The target was a UspA domain-containing protein from Betaproteobacteria.

Target sequence: MYRKILVAYNGTPESRSALYSCIQLAPGADVEVHLLGVINLATYLMAGEFVAESAIRAEKTLLEQELIKGHKLLSDAGIKAIDHFESGEPVNVISDLVSKLAIDLVIVGHSRKKPMATRWWRGSVDTLLVEKVPCSVLVATDPCPP

Starting minibinder sequence: SRRVRIRHGDVSVEVPVADVEPLGALDDRIAVVRDGRPYLVSPDGRLREISPAEAARFPGLLIFEPVPPPN

Predicted complex (target, then binder):
Amino acid sequence: MYRKILVAYNGTPESRSALYSCIQLAPGADVEVHLLGVINLATYLMAGEFVAESAIRAEKTLLEQELIKGHKLLSDAGIKAIDHFESGEPVNVISDLVSKLAIDLVIVGHSRKKPMATRWWRGSVDTLLVEKVPCSVLVATDPCPP
Amino acid sequence: SRRVRIRHGDVSVEVPVADVEPLGALDDRIAVVRDGRPYLVSPDGRLREISPAEAARFPGLLIFEPVPPPN
């Protein structure tokens, strides 16, 4: 069974599905659970605009608030998580932490609300992770909420 | 090339990692995307193309497990 789990969370519905998947696994007290928030700098570079410090700070504050909520949700389910807050490209950030922490399971969300055409195209974070990391990847496509 | 094991419940299949992207699962059926098109994966790893309407009905979770190299 998994001993070191990394859950990627940013408050989106698909990332919340990742949290619920971790809870459904019901990891025992001896399982190390890591909760990761990533600020994706690519969002600021894709438009070719100069990045305003205030915009980055605002996003950081929002993500920190979401991590607090996610941590609380796990704690209420009996899971004590170790929080991580990183900036960078999500696949690279996750891959680096998998190596550094010897993670044996990564849990990520997959949006089911994308149009069917975009759902069939390559390059999503979950697809890239499956190819890049040497551990198991759980893709949370439909956690049935209670 | 590299292979991956895709698991849903009691069902698993082994496929080349470069050939498939995650889509979902329903009951004992695993669905993937290859070359932008949705497929069901049979227990022996064969792919059968399905319609977009069928593909939308696969809500289940997939676990992608590494396969050790043969030695």

All structures and binding outcomes described here were computed, not measured.

The first candidate was E21S+L61N. Binder strand residue E21 had contacted target T127 and formed a salt bridge with target R122, while loop residue L61 lay against target A140. With both substitutions, the binder was predicted to hold the target far more firmly, and it became the baseline. Binder S21 kept only the T127 contact. N61 packed against target L138 and A140 and hydrogen-bonded to target S21 and the T141 backbone, so its amide probably outweighed the lost salt bridge.

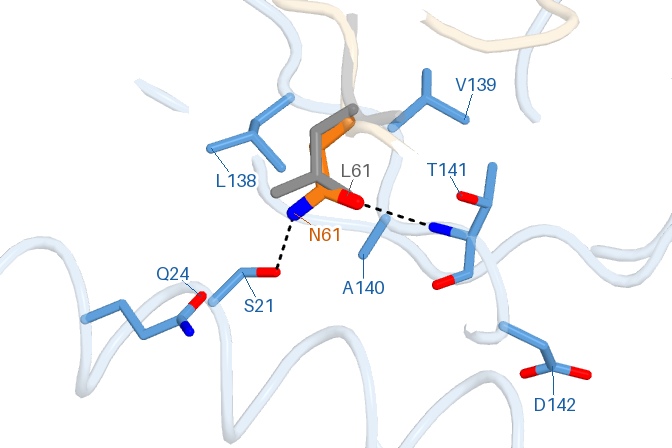
L61N, with the old side chain gray, the new one orange, and target residues including S21, L138, A140 and T141 blue. Here and below, any dashes link polar atoms that lie close in one sampled model; a bond that most other predictions lack is treated as absent in the text.

G9D+P22V changed a loop glycine with no stable target contact and a strand proline touching target D126 and V139. Next to the baseline, predicted binding was far worse. V22 reached target H110 and V139, but binder S21 left target T127. The loop may have needed glycine's flexibility, although neither substitution was tested alone.

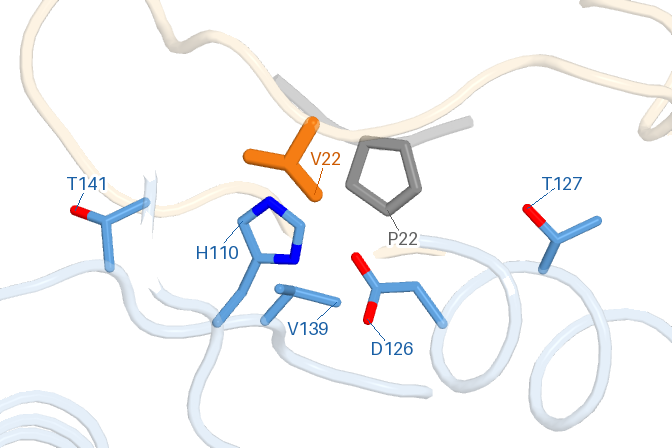
P22V beside target H110, D126 and V139.

N61L+L62N replaced the hydrogen-bonding asparagine and its strand neighbor, whose backbone paired with target V139. The modelled consequence was greatly weakened binding. No reliable pose emerged, possibly because leucine could not supply the polar bonds of N61.

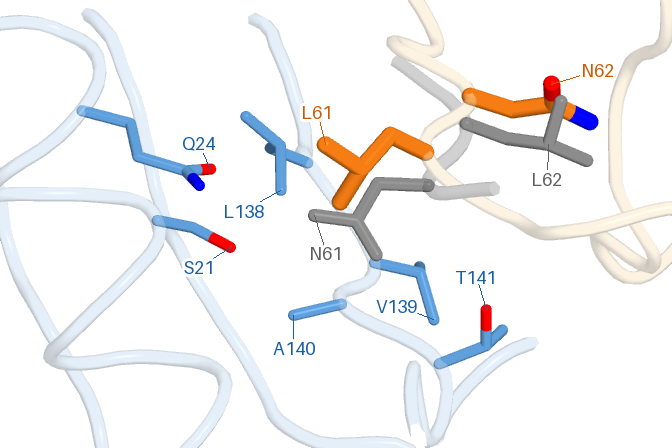
N61L+L62N near target S21, V139 and T141.

In A18S+L62I+F64L, loop residue A18 had grazed target E131, L62 had paired with target V139, and strand residue F64 had covered target V130 and V139. Adding these substitutions was expected to make binding weaker. The strand's backbone bonds survived, and L64 touched the same residues, but binder P22 lost target D126 and V139. Leucine may have filled this hydrophobic patch less fully than phenylalanine.

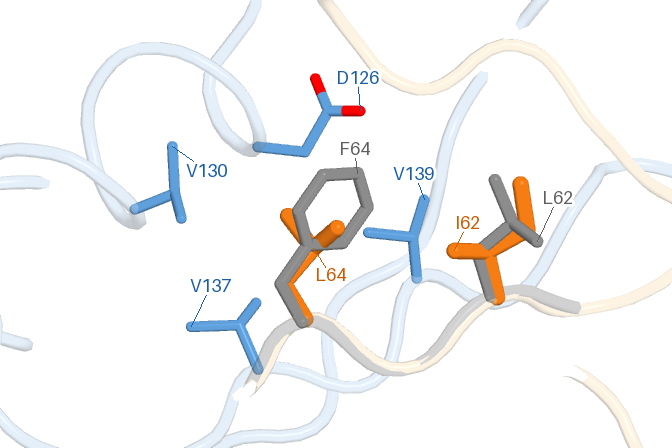
L62I+F64L with target V130, V137 and V139.

V11S+P22V+P59H altered noncontacting strand residue V11, P22 beside target D126 and V139, and loop residue P59, which touched target C144 and bonded through its backbone to target T141. Once altered, the binder was predicted to grip more tightly and became the baseline. V22 added target H110, while H59 kept the T141 bond, paired backbones with target D142 and touched target P143. Replacing proline frees a backbone NH, which plausibly allowed the extra pairing. The result also pointed to G9D as the earlier liability.

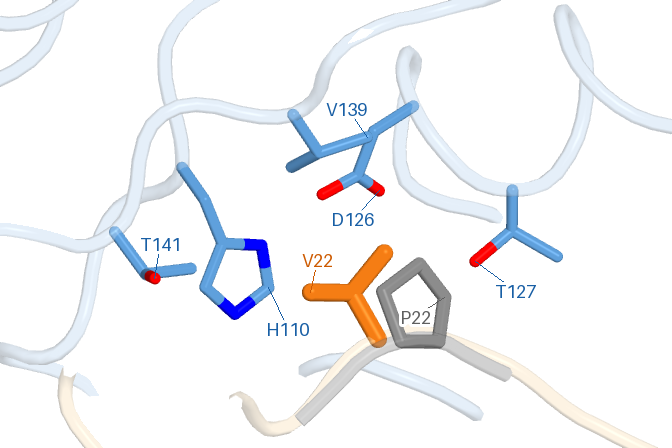
P22V among target H110, D126, V139 and T141.

V17L+S21V+G24Y changed loop residue V17, on target V130 and E131, and strand residues S21, on target T127, and G24, which skimmed target T141. With these substitutions, the modelled binder held the target far less firmly. L17 retained only E131, V21 and Y24 met target W121 and R112 respectively, and binder V22 lost target H110 and D126. The added bulk may have displaced this strand.

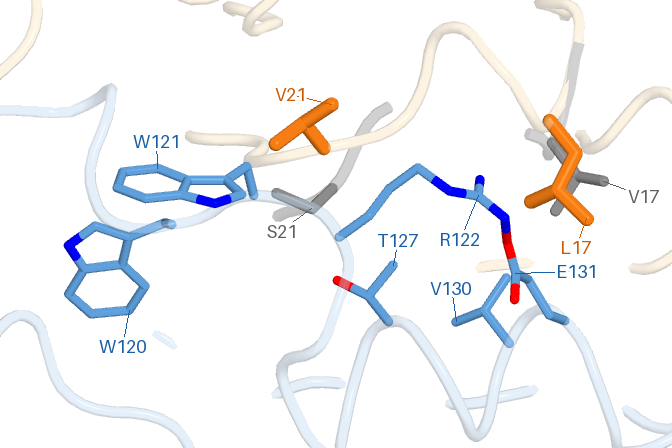
V17L+S21V near target W121, T127, V130 and E131.

P38Y+F58R+N61Y replaced a noncontacting strand proline, a loop phenylalanine whose backbone bonded to target R112, and the asparagine bonded to target S21, T141 and D142. Relative to the baseline, predicted binding was far worse. The binder could not be placed with confidence. Tyrosine was perhaps too large for the site N61 occupied.

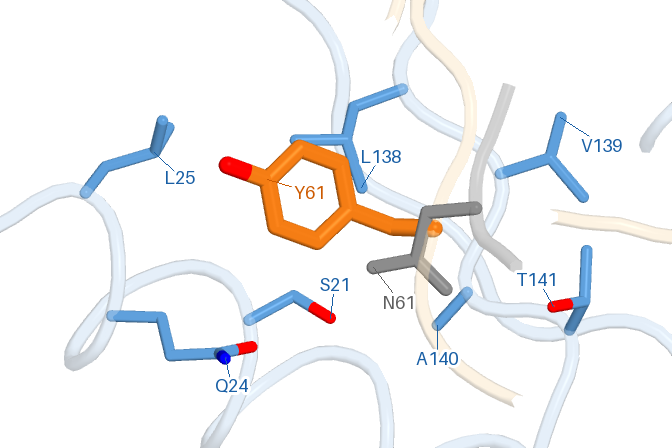
N61Y with target S21, Q24, L138 and A140.

L62I+I63Y altered the strand where L62 paired with target V139 and I63 rested on target L138. The computed consequence was weakened binding. I62 kept the pairing and Y63 additionally reached target Y2 and L105, while binder E65 replaced binder R7 in bonding to Y2. These broader contacts did not explain the decline.

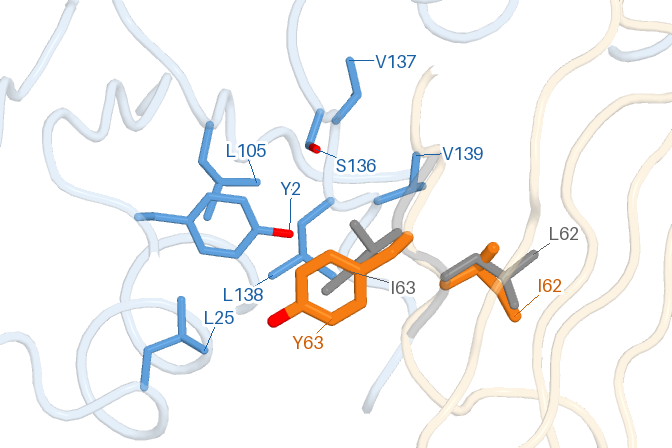
L62I+I63Y beside target Y2, L105, L138 and V139.

S21T+V33G+N61R changed the serine on target T127, a strand valine without stable contacts, and the asparagine bridging target S21 and the T141 region. These substitutions were expected to make binding much weaker. T21 only brushed the target. R61 bonded to target Q24 but lost asparagine's hydrogen bonds, and binder H59 lost its bond to target T141. Arginine was probably too long to reproduce that network.

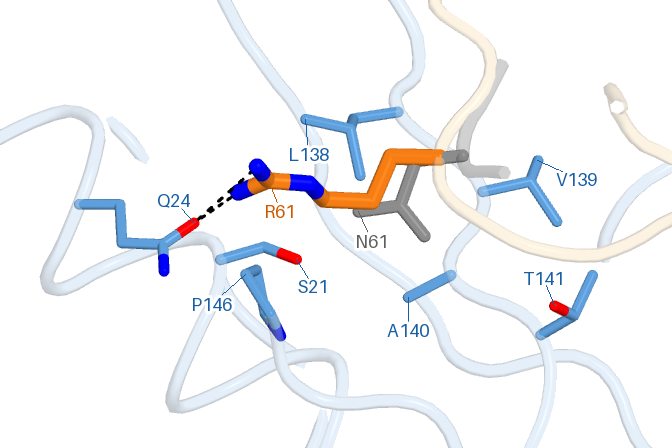
N61R near target S21, Q24, L138 and A140.

In G36M+P38W+P66M, loop residue G36 had grazed target M116 and W121, P38 had no stable partner, and loop residue P66 lay on target P134 and C135. Once substituted, the binder was predicted to grip more loosely. M36 and W38 reached target A117 and M116 respectively, while M66 shifted to target V130 and E131 and binder R2 lost its bond to the E131 backbone. The new hydrophobic contacts apparently did not repay those displaced.

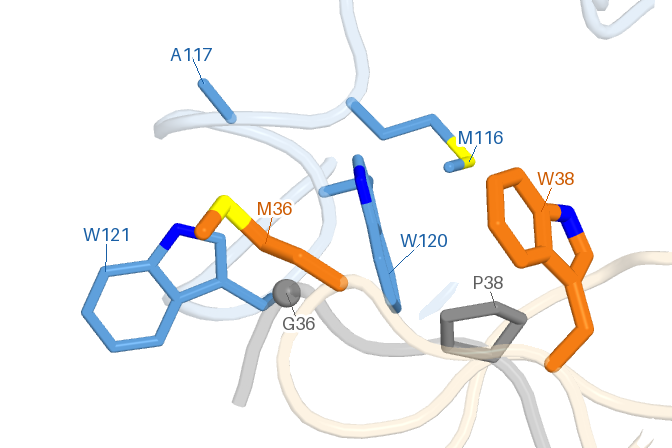
G36M+P38W beside target M116, A117 and W121.

D35Q+H59G+I63V replaced a noncontacting loop aspartate, the histidine running along target T141 to P143, and the isoleucine on target L138. With these changes, the modelled hold was less firm. V63 still touched L138, but G59 lost the backbone bonds and merely skimmed target R112. Glycine may have left the loop too flexible.

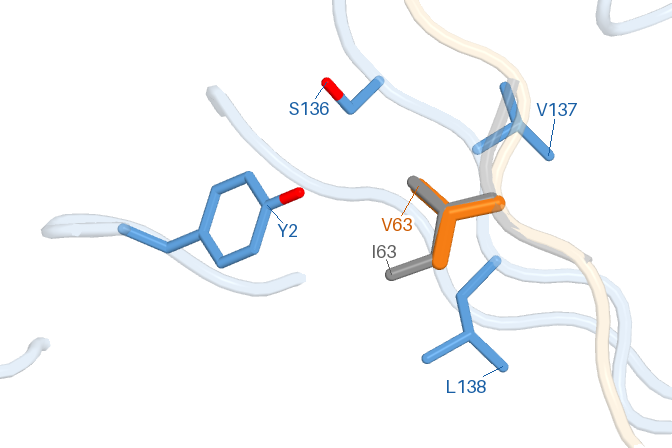
I63V with target Y2 and L138.

F58Y+H59Y changed adjacent loop residues whose backbones bonded to target R112 and to target T141 and D142, respectively. Compared with the baseline, the candidate was predicted to bind worse. The R112 and T141 bonds persisted, but Y59 lost target D142 and P143, suggesting that the larger ring fitted poorly there.

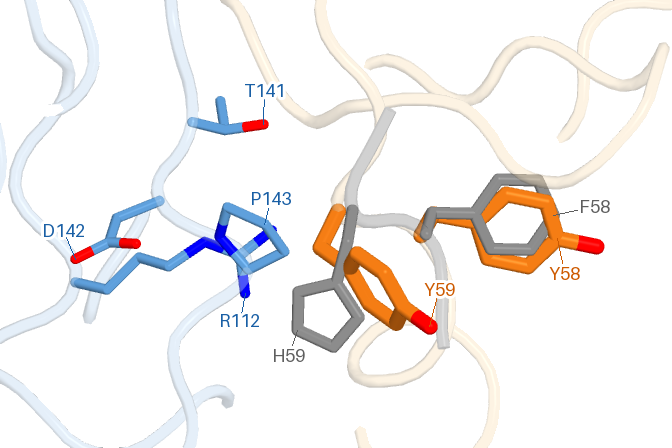
F58Y+H59Y near target R112, T141, D142 and P143.

In V20A+F58Y+F64Q, loop residue V20 had lightly touched target T127, F58 had bonded to target R112, and F64 had covered target V130 and V139. The predicted consequence was severely weakened binding. No dependable pose was found. Polar glutamine was probably a poor match for those valines.

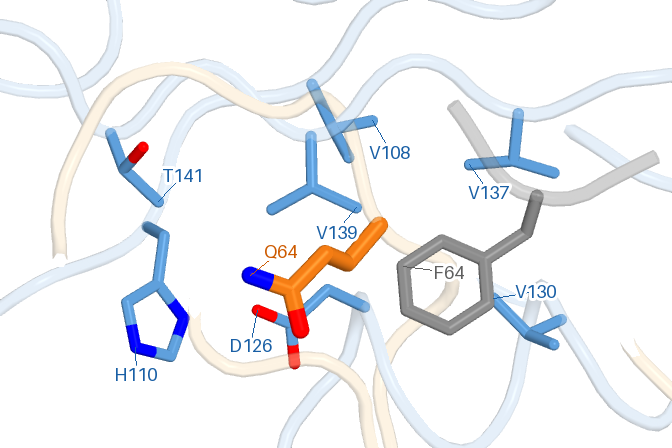
F64Q laid onto the earlier design's pose, with target V130, V137 and V139.

G36V+F58Q replaced the glycine near target M116 and W121 and the phenylalanine bonded through its backbone to target R112. Adding the pair was expected to make binding far weaker. V36 made no stable contact, Q58 lost the bond, and binder V22 left target H110 and D126. Binder S21, L23 and V33 engaged target W120, suggesting a shift to a less favorable pose.

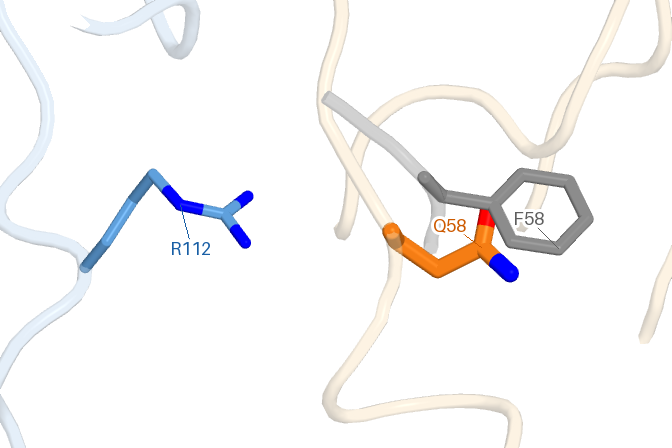
F58Q beside target R112.

A18S+L23Y+L62M changed A18 near target E131, strand residue L23, which touched target M116 and bonded to target R112, and L62 opposite target V139. Once these were made, the computed grip was looser. M62 preserved the backbone pairing and Y23 stayed on M116, but S18 had no steady partner. Loss of the backbone bond from position 23 to R112 may have contributed.

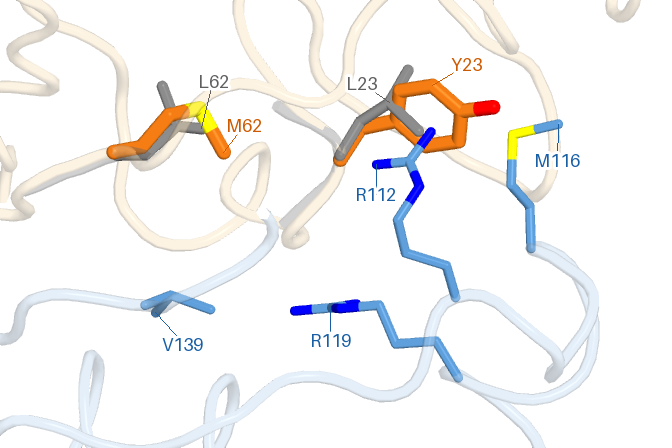
L23Y+L62M with target R112, M116 and V139.

D19Q+G36E altered a noncontacting loop aspartate and the glycine bordering target M116 and W121. With this pair, the binder was predicted to hold the target about as firmly, and the baseline was retained. Neither new side chain engaged the target steadily, consistent with polar groups facing solvent.

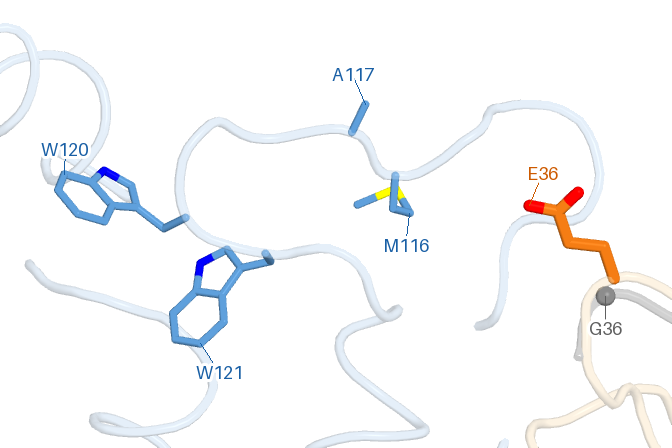
G36E near target M116, A117 and W121.

S12V+P52D changed a strand serine and a helix proline, neither in stable contact with the target. Next to the baseline, predicted binding was better, and both substitutions were carried forward. The contacts did not explain this: neither new residue engaged the target, and binder R7 and V17 lost target Y2 and V130, respectively. Valine's preference for strands may have stabilized the binder's fold.

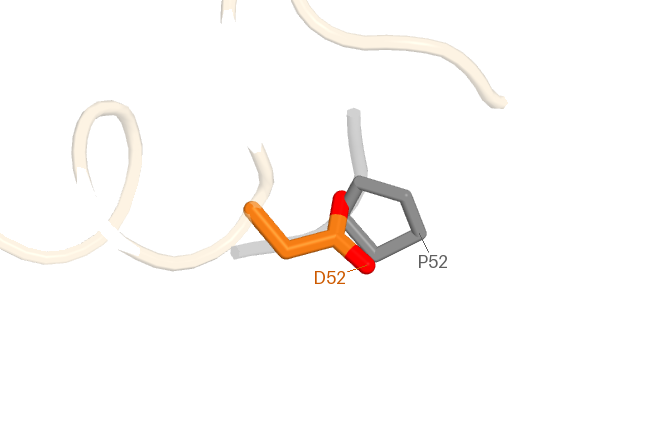
P52D, with no target residue close enough to be drawn.

N61H+F64I replaced the asparagine bonded to target S21 and T141 and the phenylalanine on target V130 and V139. The modelled consequence was weakened binding. H61 retained only target L138, while I64 kept V130 and its backbone pairing with target V137 but lost V139. Either the missing polar bonds or the reduced hydrophobic coverage could have been responsible.

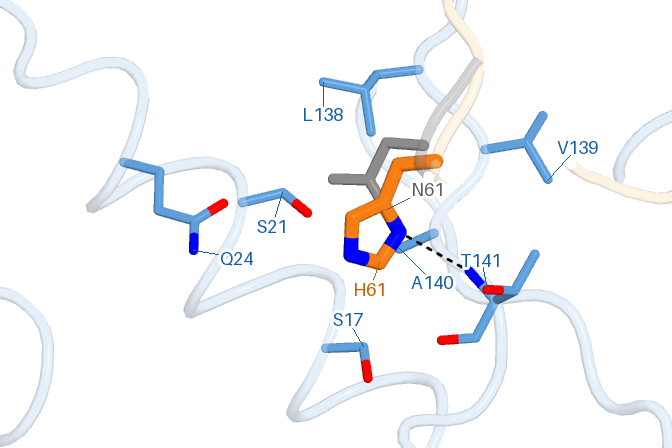
N61H among target S21, L138, A140 and T141.

The best design overall carried V11S+S12V+E21S+P22V+P52D+P59H+L61N. It had a confidently modelled interface and was predicted to bind far better than the starting minibinder.

Final sequence: SRRVRIRHGDSVVEVPVADVSVLGALDDRIAVVRDGRPYLVSPDGRLREISDAEAARFHGNLIFEPVPPPN

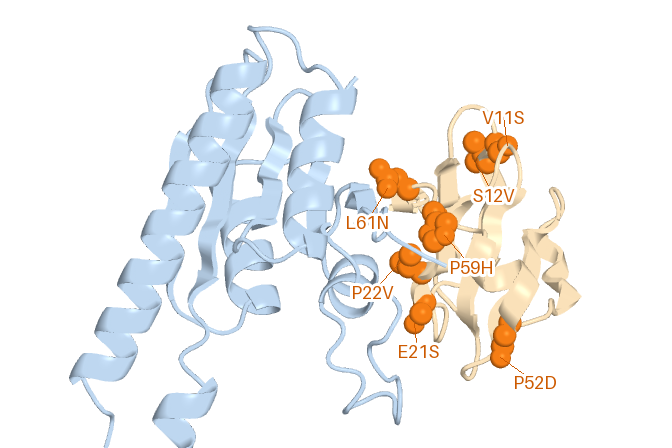
The final complex, with the target pale blue, the binder pale orange, and side chains that differ from the start as orange spheres.

The predictions favored a binder strand pairing through the backbones of L62 and F64 with target V139 and V137. Along it, they favored a short amide at binder position 61 for target S21 and the T141 backbone, isoleucine at 63 against target L138, and phenylalanine at 64 across target V130 and V139. Support came from binder S21 on target T127, V22 on target H110 and V139, P66 on target P134 and C135, and the backbones of F58 and H59 at target R112 and T141.

Candidates had weaker predicted binding when they replaced binder N61 with a hydrophobic or larger residue, made position 64 smaller or polar, or altered F58, H59, L62 or I63. Bulky additions reaching toward target M116 and A117 brought no net benefit. Because substitutions were always made in groups, these preferences for individual positions remained inferences.